Nanobody substitutions against a bacterial abasic site processing protein

The target is an abasic site processing protein from bacteria: MCGRFALFSHPEALAFDLEAEGGFDFPPPRFNIAPGSPILALRSAPDGRRSFANLHWGLIPSWAKDRRFGYRTINARAETLAEKPSFRDAFMKRRCLIPADGFYEWETTDSGKQPYFIRRAEAGLLAFAGLWGRWTDRETGEVVESATIVVTRANDLVGRIHDRMPVILDPDDFGIWLDPRSAPGPTLKGLLRPMASESLDMHPVDPRVGRSTHDDPGLIQPIEGR

The starting nanobody, numbered sequentially along its chain, is: EVQLVESGGGLVQPGGSLTLSCAASGFIFRIELMAWYRQAPGKKRELVAAIRDSGRSRYMDSVKGRFTISRDNAKNSVYLQMNSLRAEDTAVYYCARLSSGYKGTISWGQGTLVTVSS

Here is the predicted structure of the unmutated complex.
């Protein structure tokens, strides 16, 4: 389960890595983004241009009776999302990219849980495959746009500490993933694979990241000088 | 301390060429997104070109096909080859590091003036 990540790169770097226009009012740097928080997403606008939005993390399908449905939908499993009622319509029509500078996963050890920060081995952002939805509260009229992160089997690197990882897309695949005209078939499903282990690196971090109210640059620093 | 030192600016006639250089120090150069910005009198500073450690690059529309950004990671340097220069290219050009580290800041050089004039 991908339940924590960071996004702290400058807006111009975000726009560069996502092949998008700059000038959006990006949120401030965050080092401990947790479920239920707003998250930055890039999606195809109605005119075919890519546009940024802040989406609630936890996908609320349009048919949900209340917004708390999103508590269960922070991730969508690549293996089943095309058939699941919560995700299948979004997979067909409403895909997005969710940028991250890195994500956290916890290794269970004999002495407790050890968090690791996982990022690109080379410089650059991760682009998570996401699905999004639009829900309207029938009582208040409030509109909530929300997203889920697609997850797959861990590669060999992440698999040392956890059995799942986010689907991370390469820039060559952004176009077909974002285009609502792309058919939800073998080509799109083929994108939902683990990133190669050599493209990522990870290091242990201070367990204080476990409390989501901590949000400072020290959270990504290696422990033991690494 | 981060240092970015630009050179290669000057006066050039329309249609001419210049190569700008930027020497970088005080950070791990090979992992950073590097860029050239420019600022004409009375205008906002604007991104001209940016280049990743992989060599992947992007350009503003008005310079595509005329300008080429490149980098030499062994020399901690980034370059802007400017060809077919026009009067509207007149500006102070700044080397920049768009940090991928915490806070997501931009580090700026002092700038080098390019004047395109008959």

All structures and binding changes here come from computational predictions, not from measurements.

Is the nanobody with I51Y and Y102T a stronger or weaker binder than the starting design?

Prediction: Weaker, so the start remains the running best. Binder I51 in CDR2 only grazes target F16, while Y102 in CDR3 rests against target P217. The variant has no reliable pose, but losing a ring against proline is a plausible cost.

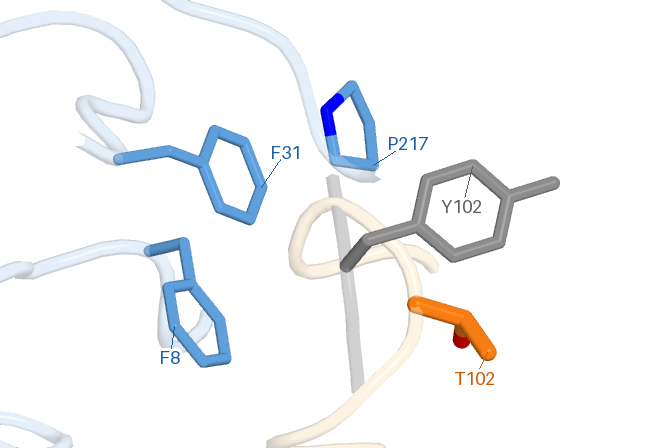
Y102T near target F8, F31 and P217, with the old side chain gray, the new one orange and target residues blue. The close-ups each come from a single predicted structure, whose polar contacts are dashed; some don't hold up in repeat predictions, and the text doesn't count them.

Would L33V with G101R hurt how this binder sticks to the target?

Prediction: Yes, it is expected to hurt badly. Binder L33 in CDR1 lies against target A13 and F16, and G101 in CDR3 skims target F8. The new contacts are uncertain. Valine may fall short of the hydrophobic patch, or arginine may strain a loop position suited to glycine.

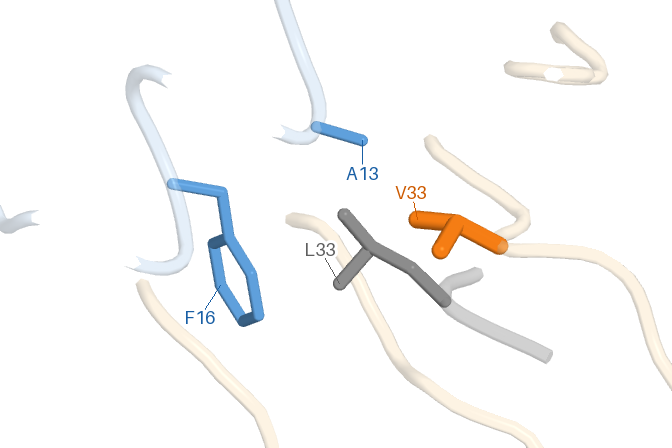
L33V beside target A13 and F16.

Is the interaction with the target likely to be reinforced by R52H and K103N?

Prediction: No, likely severely undermined. Binder R52 in CDR2 leans on target F16 and forms a salt bridge with D17, whereas K103 in CDR3 hardly reaches the target. No dependable pose emerges, but histidine, shorter and mostly neutral, would probably lose that bridge.

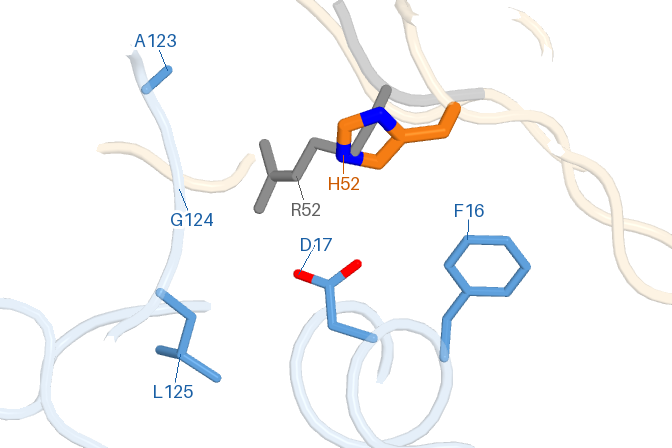
R52H with target F16, D17, A123, G124 and L125.

How does the design with I31F and R58N fare against the target compared with the running best?

Prediction: It fares worse. Binder I31 in CDR1 only brushes target A123. Binder R58 in CDR2 hydrogen-bonds to the backbone of target A15 and A20 and lies along F16 and E19. Asparagine may be too short to do the same, though the variant's placement is unresolved.

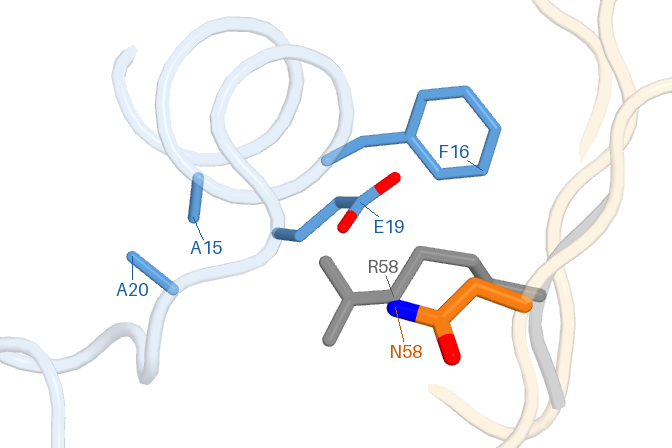
R58N with target A15, F16, E19 and A20.

Are L33F and D53Y a gain-of-affinity pair of substitutions?

Prediction: No, computed affinity falls sharply. Replacing binder D53 in CDR2 removes a negative charge near target E122, which ought to be welcome. With no trustworthy pose, we can only infer that a bulky ring fits poorly, either there or where binder L33 meets target A13 and F16.

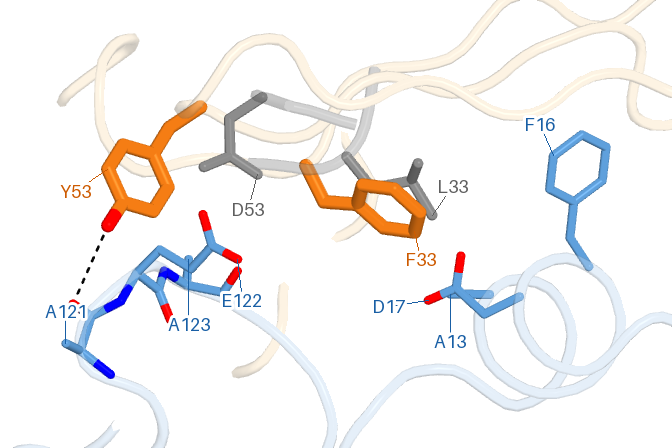
L33F and D53Y with target residues including A13, F16 and E122.

Is the variant with I31W and I106R a stronger or weaker binder than the running best?

Prediction: Weaker. Binder I106 in CDR3 sits against target H10. Arginine may spoil that nonpolar contact, or tryptophan may be too large for peripheral position 31. The modelled complex is too uncertain to decide.

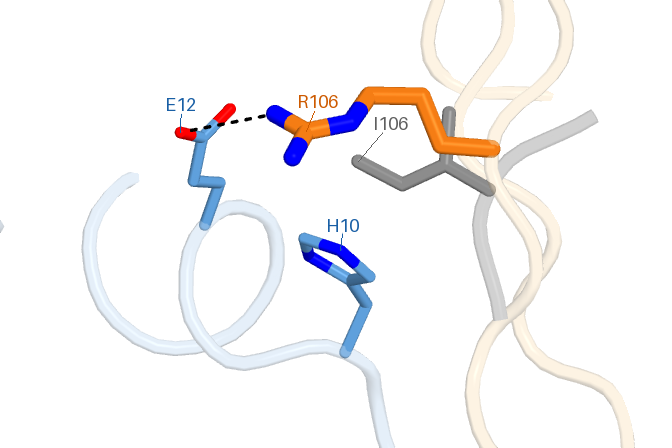
I106R near target H10 and E12.

Would D53S with G104R hurt the binder's hold on the target?

Prediction: No, it should help, actually, and both substitutions carry forward into the new running best. Binder G104 in CDR3 offers just a backbone hydrogen bond to target F8. Arginine there bonds to the backbone of target F8, S9 and P27 and lies against S9, H10, P11 and P29. Its length and hydrogen-bond donors seem well suited to these loops.

Binder S53 makes no lasting contact but removes the like charge near target E122. Elsewhere, binder R56 gains contact with target P171, and binder Y102 with target F8. Either substitution, or both, could account for the gain.

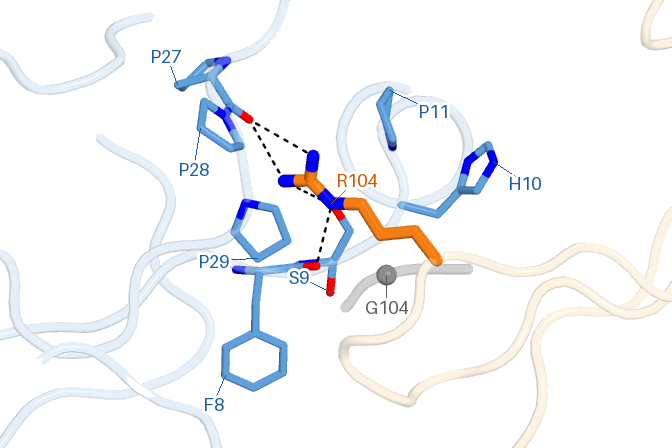
G104R with target F8 to P11 and P27 to P29.

Are R58Y and I106L likely to reinforce the interaction?

Prediction: No, they likely undermine it greatly. The design cannot be placed reliably. Tyrosine probably cannot reproduce the bonds from binder R58 to the backbone of target A15 and A20, and leucine's different branching may alter the fit against target H10.

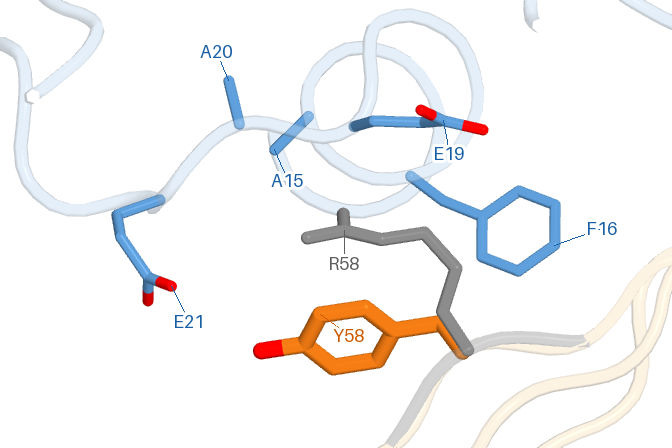
R58Y laid onto the earlier design's pose, with target A15, F16, E19, A20 and E21.

How does the design with S54D and Y102F compare with the running best?

Prediction: It fares far worse. Binder S54 in CDR2 lightly touches target E122, so aspartate could bring back charge repulsion. Binder Y102 now contacts target F8, F31 and P217, and phenylalanine keeps its ring but drops the hydroxyl. Without a settled pose, the cause stays open.

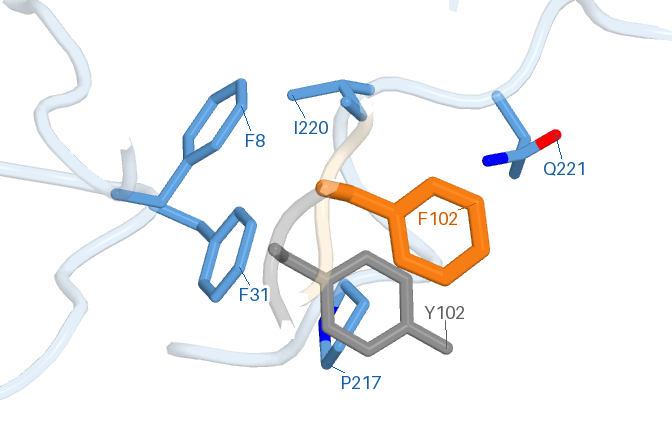
Y102F with target F8, F31, P217, I220 and Q221.

Do R56W and R104S bring a gain in affinity?

Prediction: No, expected affinity drops steeply. Binder R56 in CDR2 forms salt bridges with target D17 and E19, which tryptophan cannot make. Serine probably cannot span the target loops as binder R104 does. Both losses are inferred, since no convincing pose is found.

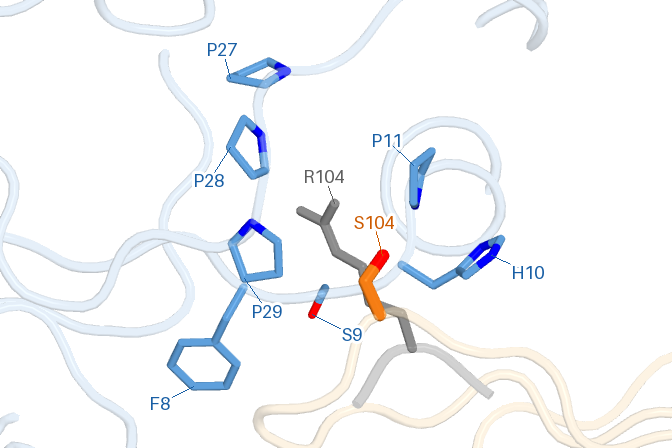
R104S with target F8 to P11 and P27 to P29.

Is the variant with I31L and L98I a stronger or weaker binder than the running best?

Prediction: Much stronger, and it becomes the running best with both substitutions kept. Binder L98 in CDR3 rests on target E12, while isoleucine reaches H10 as well, perhaps because branching nearer the backbone fits this surface better. Binder position 31 still only grazes target A123, and binder R56 loses a hydrogen bond to the backbone of target D17. These small shifts do not fully explain so large a gain.

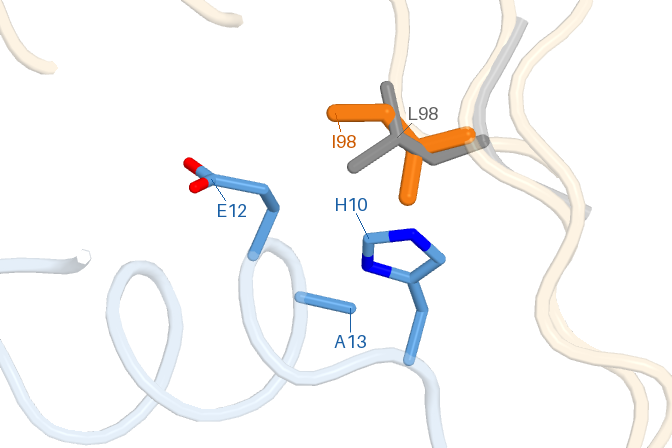
L98I beside target H10, E12 and A13.

Would L33F with G101W hurt how the binder sticks?

Prediction: Yes, it should hurt a great deal. Binder F33 still meets target A13 and F16. Binder W101 reaches target I220, where glycine only skims F8 and S9. The contacts alone do not explain the loss, though crowding or loop strain might.

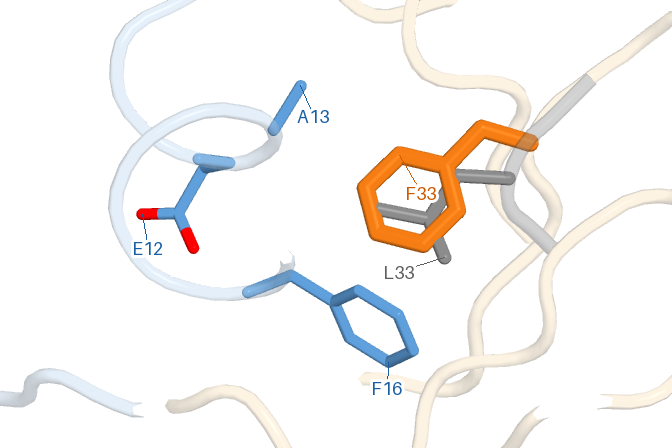
L33F beside target E12, A13 and F16.

Is the interaction likely to be reinforced by L33W and Y102I?

Prediction: No, likely heavily undermined. The binding geometry is unclear. Tryptophan may overfill leucine's place against target A13 and F16, while isoleucine lacks the broad ring that meets target F8, F31 and P217.

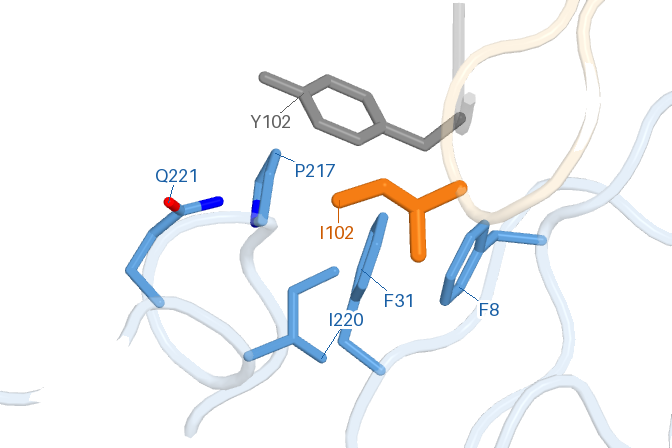
Y102I laid onto the earlier design's pose, with target F8, F31, P217, I220 and Q221.

How does the design with R30Y and Y102L fare beside the running best?

Prediction: It fares worse. Binder position 30 in CDR1 scarcely meets target A123 with either side chain. Binder L102 keeps target P217 but loses F8 and F31, suggesting that the aromatic contacts matter. Binder R56 regains its bond to the backbone of target D17, apparently without making up the difference.

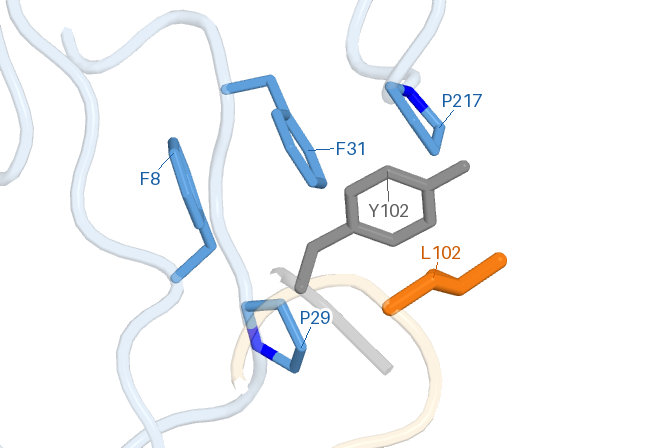
Y102L with target F8, P29, F31 and P217.

Are R56F and S57I, taken together, gain-of-affinity substitutions?

Prediction: No, they greatly reduce modelled affinity. Binder F56 stays against target F16 but gives up the salt bridges to D17 and E19 and the contact with P171. Binder position 57 in CDR2 only brushes target F16 either way, and binder R52 picks up target G124. The lost charge pairing is the likeliest cause.

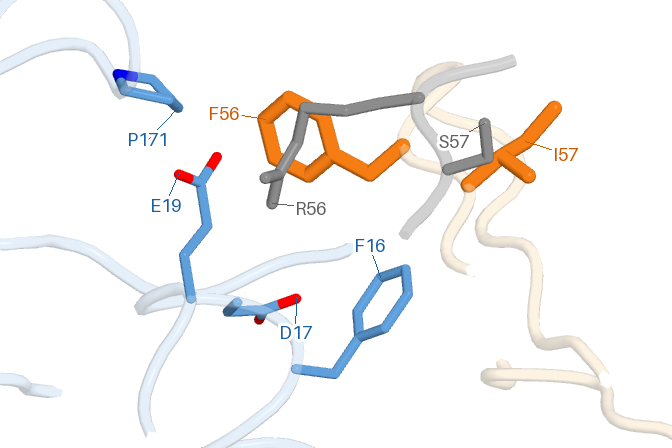
R56F and S57I with target F16, D17, E19 and P171.

The best design overall carries I31L, D53S, L98I and G104R, and is predicted to bind far better than the start: EVQLVESGGGLVQPGGSLTLSCAASGFIFRLELMAWYRQAPGKKRELVAAIRSSGRSRYMDSVKGRFTISRDNAKNSVYLQMNSLRAEDTAVYYCARISSGYKRTISWGQGTLVTVSS

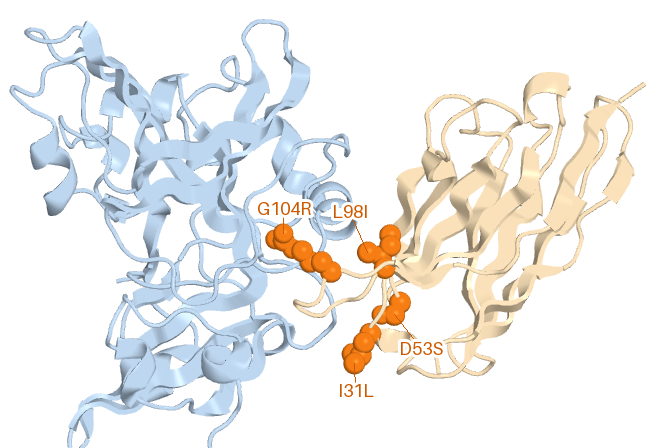
The whole final complex, with the target pale blue, the binder pale orange and side chains that differ from the start as orange spheres.

The predictions favor a binder that surrounds target F16 with L33, A50 and the arginines at 52, 56 and 58. Of these, R52 pairs with target D17, R56 pairs with target D17 and E19, and R58 hydrogen-bonds to the target backbone. In CDR3, they favor isoleucines at 98 and 106 against target H10, tyrosine at 102 against target F8, F31 and P217, and arginine at 104 reaching the backbone of target F8, S9 and P27. At the edge, the best design has leucine at 31 and a small, neutral serine at 53.

The predictions argue against removing the interface arginines, shrinking or enlarging binder L33, replacing binder Y102, adding bulk at binder G101, or placing acidic side chains near target E122. Because every design changes two residues at once, each single-position preference remains an inference.